# A nanobody against a helix-turn-helix domain from Flavobacteriales

The surface covered by the nanobody centred on an exposed β-strand of the target, a helix-turn-helix type 11 domain-containing protein from Flavobacteriales. Acidic, basic and hydrophobic side chains lay close together along it. All structures and binding effects described here, however credible, were computed rather than measured.

Target sequence: MKTTSYLAHESVKPHKERVHTKIIRGLRKIKKGTFEDIANACGLKDQQVWKRLSELKRQDKIIEDGIRICDDSGRPRTIWKIID

Starting nanobody (VHH): EVQLQASGGGFVQPGGSLRLSCAASGYLSSVYGVGWFRQAPGKEREFVSAINLRKPGGTYYADSVKGRFTISRDNSKNTVYLQMNSLRAEDTATYYCAPNRREGGYFTFDFSNYWGQGTQVTVSS

A model of the two together, with the target as the first chain:
């Protein structure tokens, strides 16, 4: 079995920089969306995304573009877009 | 499309009250809901409150204003109100109201749309 080089890559832990890159790529595709929309676009789970958005905002990579409120629950969700 | 105009701002001391009005240019029944937002200089626009005009009891509030602010409507006057009690310095901002668009069980407020000039609320001792 030839496992040595892939094991060196098995030290791949999700770095927030890698998740940030996936988020930016996904958000660029959909133009704008909530953290759920972004997670779908990136192939990530919701939990992998929502904390990273505040980090990207502090880095001036994304901005709030609106609010979506659930009709039944009243839960607001920020709509995000990339700062160009 | 319905145009909304916010008014009723002013100067008030901490602990005071104001009532903001959001008057519609067309029938208020032609929108699903109205949202109140605020923006202080140098800060981003913040959600304050929203009302679903198609659902009894459909009112929503940001955590920062729950228990102090009340959103309501008067269909006969074609107006949505925001009653603001127990005002604090951090409530100082320009307040805007905007109509929503309903999408698949959601209210959507688009920050890219123009929401008018708003109404200034200043809470200062």
């Amino acid at each position: 079995m030839k496992t040595t080089s892939y094991l060196a890559h098995e030290s791949v832990k999700p770095h927030k920089e890698r998740v940030h890159t996936k988020i930016i790529r996904g958000l660029r595709k959909i133009k704008k969306g909530t953290f759920e929309d972004i997670a779908n676009a990136c192939g990530l789970k919701d939990q992998q995304v929502w904390k990273r958005l505040s980090e990207l905002k502090r880095q001036d990579k994304i901005i709030e573009d609106g609010i979506r409120i659930c009709d039944d629950s009243g839960r607001p969700r920020t709509i995000w877009k990339i700062i160009d | 499309e319905v145009q909304l105009q916010a008014s009723g701002g002013g100067f008030v001391q901490p602990g005071g009250s104001l009532r903001l009005s959001c008057a519609a240019s067309g029938y208020l029944s032609s929108v699903y809901g109205v949202g109140w937002f605020r923006q202080a200089p140098g800060k981003e626009r913040e959600f304050v409150s929203a009302i679903n005009l198609r659902k009894p009891g459909g009112t929503y509030y940001a955590d920062s204003v729950k228990g102090r602010f009340t959103i309501s409507r008067d269909n006969s006057k074609n107006t949505v109100y925001l009653q603001m009690n127990s005002l604090r310095a951090e409530d100082t901002a320009t307040y805007y109201c905007a109509p929503n668009r309903r999408e698949g069980g959601y209210f959507t407020f688009d920050f890219s749309n123009y929401w008018g000039q708003g109404t200034q609320v200043t809470v200062s001792s």

Residues were numbered sequentially along each chain, not by an antibody scheme. Initially, the binder's CDR3 loop ran along the target strand, with F107, F109 and F111 forming backbone hydrogen bonds to target I69, I67 and D65, respectively. The binder's framework residues F37, F47 and Y60 together covered the two isoleucines. Each variant was built from, and compared with, the best design so far, termed the incumbent.

## 1. D110→Y

With D110→Y in CDR3, the nanobody was predicted to bind more tightly. The aspartate had formed a salt bridge with target K32 but sat near the like-charged target D65. Tyrosine instead packed against target K32 and I79. Relief of repulsion and added nonpolar contact probably outweighed the lost salt bridge. This variant became the incumbent.

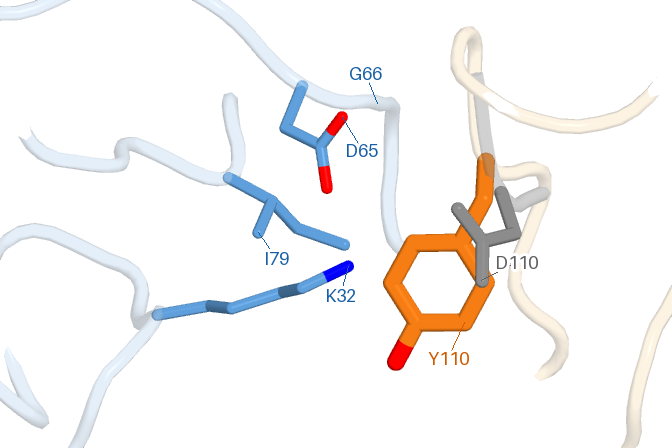
D110→Y, with the old side chain in gray, the new one in orange and target K32, D65, G66 and I79 in blue. These views use one predicted model apiece and draw its polar contacts as dashes; the description keeps to bonds found in a majority of the models.

## 2. F109→W

The CDR3 substitution F109→W left predicted binding essentially unchanged. Tryptophan preserved the backbone bond to target I67 and reached target I69, while binder F107 gained contact with target D71. The extra packing brought no evident benefit, and the incumbent was retained.

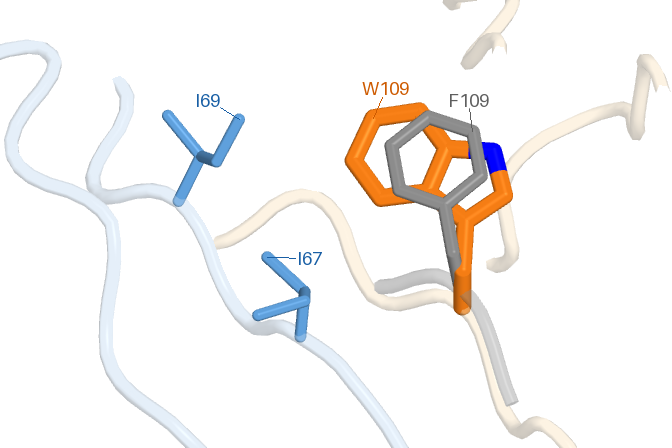
F109→W beside target I67 and I69.

## 3. R101→V, Y106→R, F109→W and F111→Y

Together, R101→V, Y106→R, F109→W and F111→Y were expected to help. Binder position 101 had no stable target contact in either form. R106 still lay against target R68, despite their like charges, but lost the tyrosine's contact with C70. W109 reached target I69 as binder F107 left it, and Y111 kept the phenylalanine's contacts except that with target I67. Binder T108 gained a hydrogen bond to target R68, a possible source of the improvement, although no single substitution could be credited. All four were carried forward.

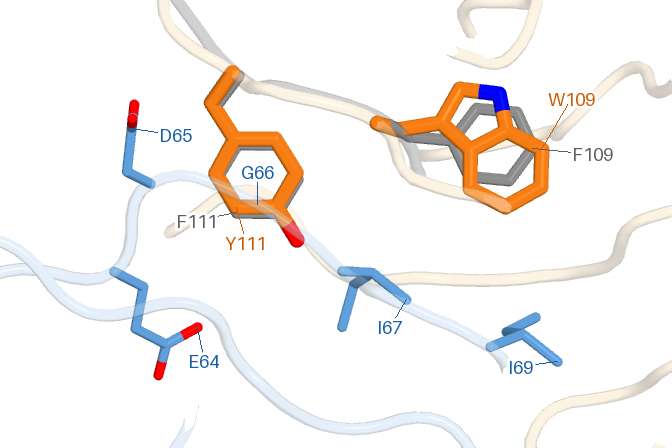
F111→Y and F109→W along target E64, D65, G66, I67 and I69.

## 4. Y110→D

The reversion Y110→D was predicted to weaken binding. Packing on target K32 and I79 disappeared, and the carboxylate returned to the vicinity of target D65, this time without a salt bridge. Binder T108 also lost its hydrogen bond. The result supported a preference for tyrosine over aspartate here, and Y110 stayed.

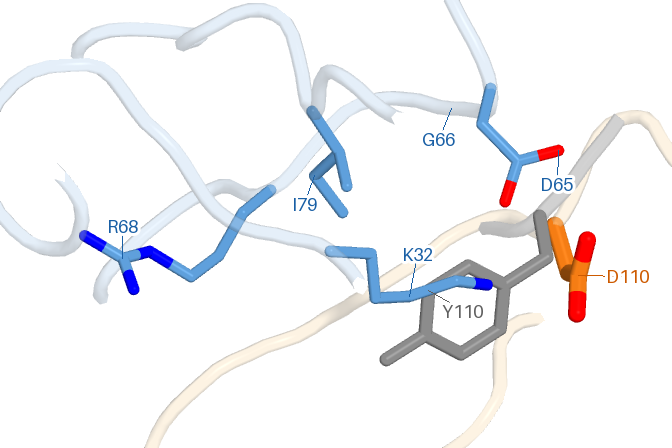
Y110→D among target K32, D65, G66, R68 and I79.

## 5. T108→L

T108→L was expected to hurt considerably. Leucine touched target I79 but had no hydroxyl to sustain the hydrogen bond with target R68, and binder E103 lost its salt bridge to the same arginine. Nonpolar contact was apparently a poor exchange for these polar partners, so threonine was kept.

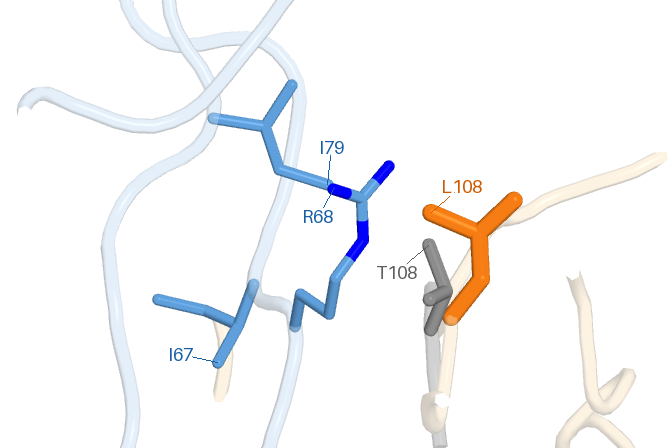
T108→L near target I67, R68 and I79.

## 6. G33→A, W109→F and Y110→D

A variant carrying G33→A, W109→F and Y110→D was predicted to bind more weakly and was set aside. Binder position 33, in CDR1, made no lasting target contact before or after. F109 lost the packing on target I69, while D110 traded the tyrosine's packing for a salt bridge with target K32, again close to D65. Since Y110→D had been unfavorable alone, it may have accounted for the decline.

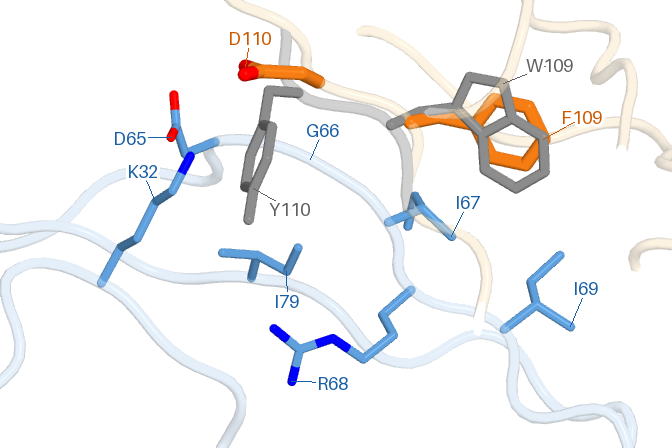
W109→F and Y110→D with target K32, D65, I67, I69 and I79.

## 7. L28→F, F107→L and N113→D

Tighter binding was predicted for L28→F, F107→L and N113→D in combination. Neither binder position 28, in CDR1, nor 113, in CDR3, engaged the target steadily. L107 kept the backbone bond to target I69 and packed on that residue, whereas phenylalanine had leaned on target D71. Pairing two aliphatic side chains was a plausible advantage, though indirect effects of the other substitutions could not be excluded. This variant became the incumbent.

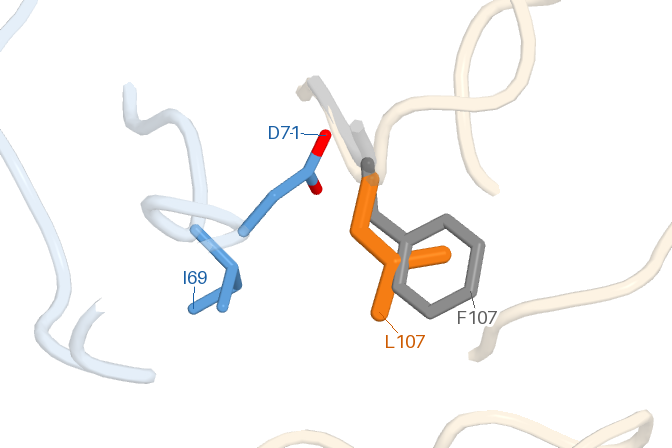
F107→L beside target I69 and D71.

## 8. L107→M, Y110→W, Y111→V and S112→R

With L107→M, Y110→W, Y111→V and S112→R, the nanobody was predicted to bind much more weakly. M107 preserved the leucine's contacts, and W110 added one with target D65. V111, however, no longer covered target E64 and G66. R112 formed a salt bridge with target D65, which serine had only grazed, but approached the positive target K32. Lost ring packing and repulsion were both possible causes. None of the substitutions was kept.

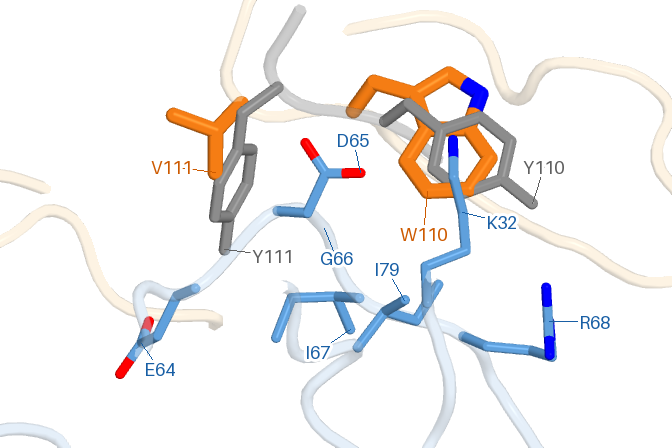
Y110→W and Y111→V around target K32, E64, D65, G66 and I79.

## 9. E103→D, R106→H, Y110→F and Y111→S

The combination of E103→D, R106→H, Y110→F and Y111→S was expected to hurt badly and was discarded. D103 maintained the salt bridge to target R68, H106 packed on target R68 and C70, and F110 reproduced the tyrosine's contacts. S111 kept its backbone bond but left target E64 and G66 uncovered, and binder T108 lost its hydrogen bond. These losses may have outweighed a new bond from binder K55 to the backbone of target D71.

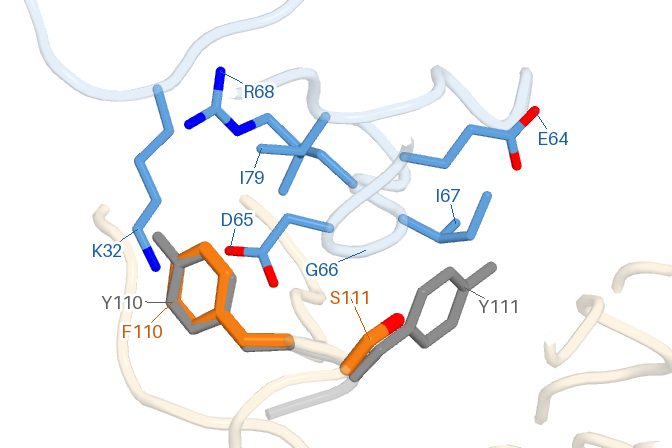
Y110→F and Y111→S around target K32, E64, D65, G66 and I79.

## 10. T108→K

Far weaker binding was predicted for T108→K. No reliable arrangement of the complex emerged, so new contacts could not be assigned. A long, positive side chain would presumably be unwelcome where threonine had hydrogen-bonded to target R68. The incumbent stood.

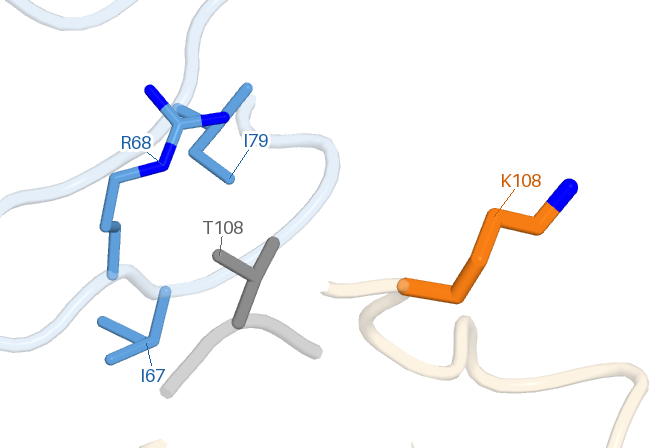
T108→K, with the variant superimposed on the earlier design's pose, near target I67, R68 and I79.

## 11. E103→S, R106→P, T108→S and Y110→K

E103→S, R106→P, T108→S and Y110→K were jointly expected to hurt. S103 gave up the salt bridge with target R68, and S108 touched that arginine without hydrogen-bonding to it. P106 rested on target R68 and D71, while K110 replaced ring packing with a like charge beside target K32. Several of these changes could have contributed, and none was adopted.

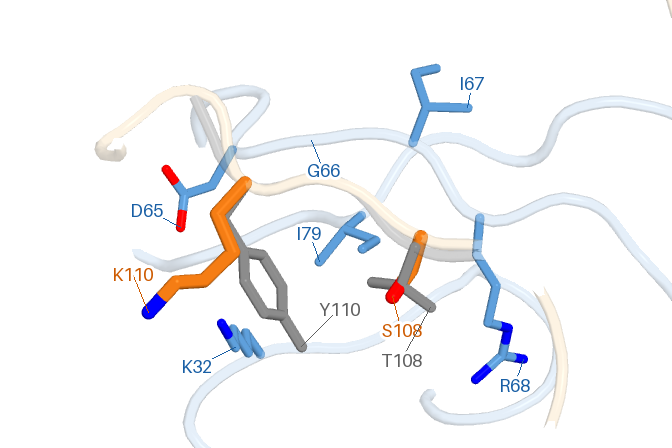
Y110→K and T108→S near target K32, R68 and I79.

## 12. T108→D

T108→D was expected neither to help nor to hurt appreciably. Aspartate replaced the hydrogen bond to target R68 with a salt bridge and also touched target I79. Binder G105 gained a backbone bond to target D71, but binder E103 lost its own bridge to R68. One acidic partner seemed simply to have replaced another, and T108 remained.

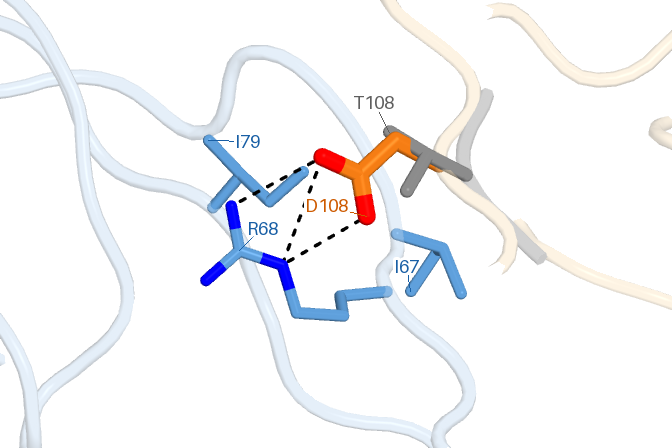
T108→D near target I67, R68 and I79.

## 13. L107→I

The isomeric substitution L107→I was predicted to weaken binding. The backbone bond to target I69 survived, but the side-chain packing did not. Branching nearer the backbone probably left isoleucine less able to reach its partner, suggesting that shape mattered as well as hydrophobicity. Leucine was retained.

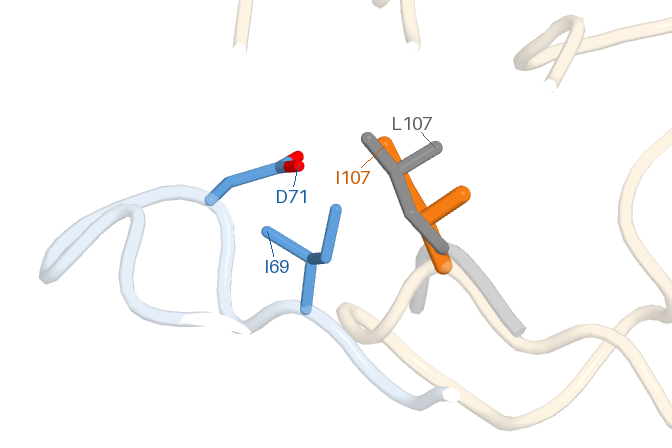
L107→I beside target I69 and D71.

## 14. R106→N, Y110→K, Y111→F and S112→G

A variant with R106→N, Y110→K, Y111→F and S112→G was predicted to bind far more weakly. N106 added contact with target C70 and a hydrogen bond to the D71 backbone, and F111 extended its packing to target I67. Against this, K110 lost the tyrosine's packing and confronted target K32, G112 made no stable contact, and binder T108 lost its hydrogen bond. Lysine was a likely contributor, though it was not tested alone. The incumbent was unchanged.

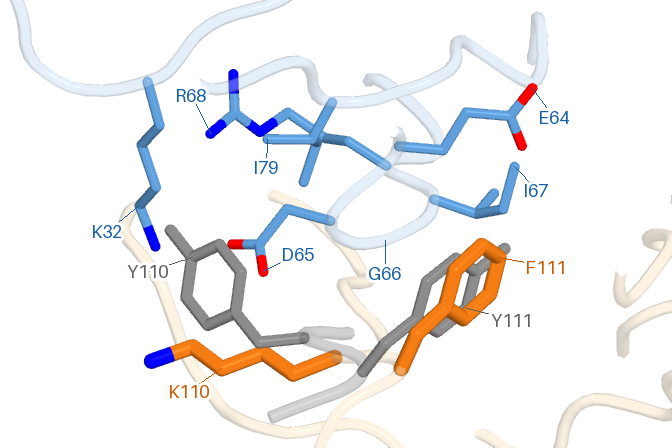
Y111→F and Y110→K with target K32, E64, D65, G66, I67 and I79.

## 15. W109→F, Y110→D and Y111→F

Weaker binding was predicted when W109→F, Y110→D and Y111→F were combined. F109 shed the tryptophan's packing on target I67 and I69, and D110 again exchanged ring contacts for proximity to target D65. F111 reached target I67, but binder F47 lost contact with it, and binder T108 lost its hydrogen bond. The outcome resembled that of Y110→D alone, and the variant was dropped.

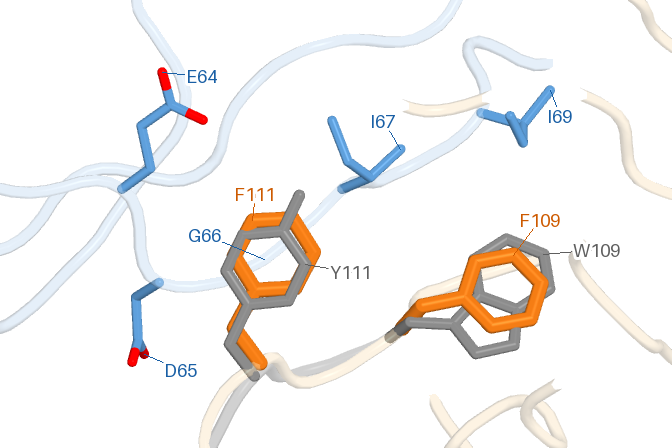
Y111→F and W109→F along target E64, D65, G66, I67 and I69.

## 16. T108→W, Y110→H and Y111→N

Introducing T108→W, Y110→H and Y111→N was expected to hurt severely. The complex could not be modelled with confidence, leaving the cause unresolved. The substitutions had removed the hydroxyl bonded to target R68 and both tyrosines that covered target K32, I79 and E64 to G66. None was carried forward.

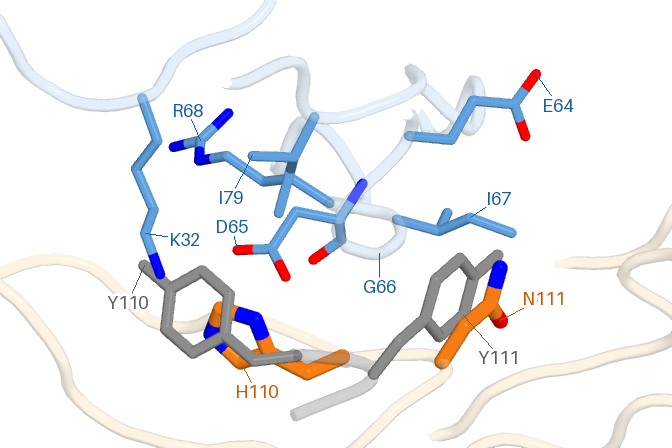
Y111→N and Y110→H with target K32, E64, D65, G66 and I79.

## 17. L107→D, W109→F and Y111→W

With L107→D, W109→F and Y111→W, the nanobody was predicted to bind more weakly. All three backbone bonds persisted, W111 added contact with target I67, and binder S112 hydrogen-bonded to target D65. However, F109 no longer reached target I69, and D107 placed a carboxylate against that hydrophobic residue. Poorer nonpolar cover of I69 was a plausible explanation. The incumbent was kept.

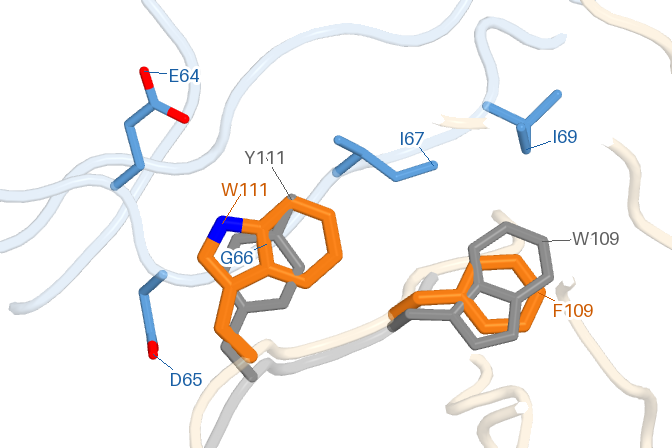
Y111→W and W109→F along target E64, D65, G66, I67 and I69.

## 18. R106→I, T108→R, W109→F and Y111→W

The set R106→I, T108→R, W109→F and Y111→W was expected to hurt and was not adopted. I106 removed one positive charge beside target R68, but R108 introduced another, and binder E103 lost its salt bridge. F109 lost contact with target I69, and W111 shifted from target E64 towards I67. A salt bridge from R108 to target D37 and new hydrogen bonds from binder S112 to target D65 may have partly offset these costs.

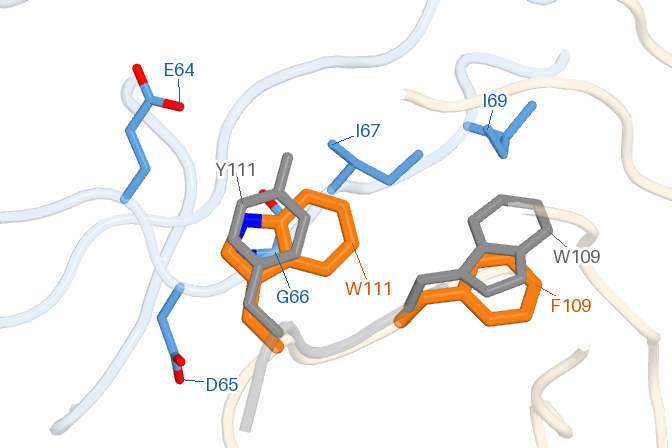
Y111→W and W109→F beside target E64, D65, G66, I67 and I69.

## 19. L107→F, T108→Y, Y110→V and Y111→K

Much weaker binding was predicted for L107→F, T108→Y, Y110→V and Y111→K together. No dependable model of the complex was obtained. Side chains that had engaged target I69, R68, K32, I79 and E64 to G66 all changed at once, so their effects could not be separated. The incumbent remained in place.

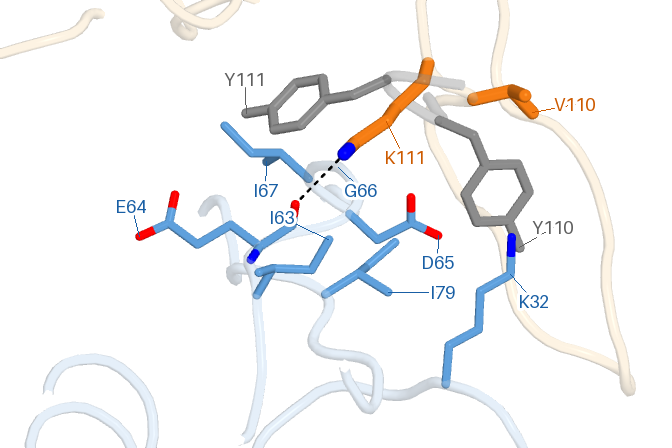
Y111→K and Y110→V with target K32, E64, D65, G66 and I79.

## The best design and the preferences of the target

Variant 7 was the best design overall. It carried L28→F, R101→V, Y106→R, F107→L, F109→W, D110→Y, F111→Y and N113→D, and it was predicted to bind much more tightly than the starting nanobody, through a confidently modelled interface.

Final sequence: EVQLQASGGGFVQPGGSLRLSCAASGYFSSVYGVGWFRQAPGKEREFVSAINLRKPGGTYYADSVKGRFTISRDNSKNTVYLQMNSLRAEDTATYYCAPNVREGGRLTWYYSDYWGQGTQVTVSS

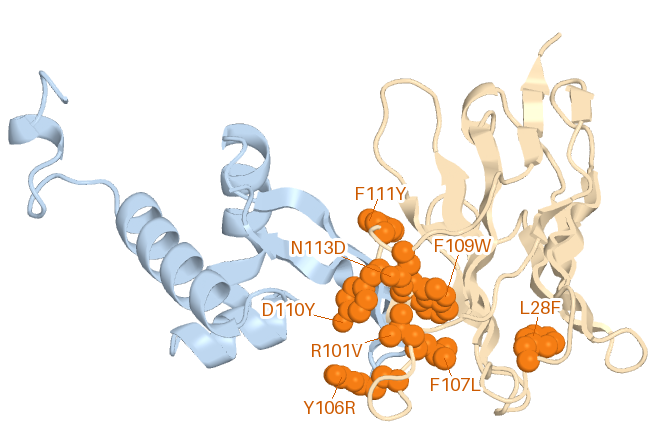
The whole final complex, with the target in pale blue, the binder in pale orange and side chains that differ from the start as orange spheres.

The predictions favored a CDR3 paired with the target strand through the backbones of binder positions 107, 109 and 111. Framework F37, F47 and Y60 completed the cover of target I67 and I69, and framework E44 formed a salt bridge with target K57, although these positions were never varied.

At binder position 107, leucine was preferred to isoleucine, apparently for its reach to target I69. Position 109 accepted phenylalanine or tryptophan about equally. Position 108 favored a small polar partner for target R68, either threonine alongside binder E103 or aspartate. Position 110 favored tyrosine against target K32 and I79. Position 111 appeared to need an aromatic ring over target E64 to G66, although it was never changed alone.

The predictions argued most directly against leucine or lysine at binder position 108 and aspartate at 110. With less certainty, because the evidence came from combined substitutions, they also disfavored arginine or large rings at 108, a carboxylate at 107, lysine at 110 and nonaromatic side chains at 111.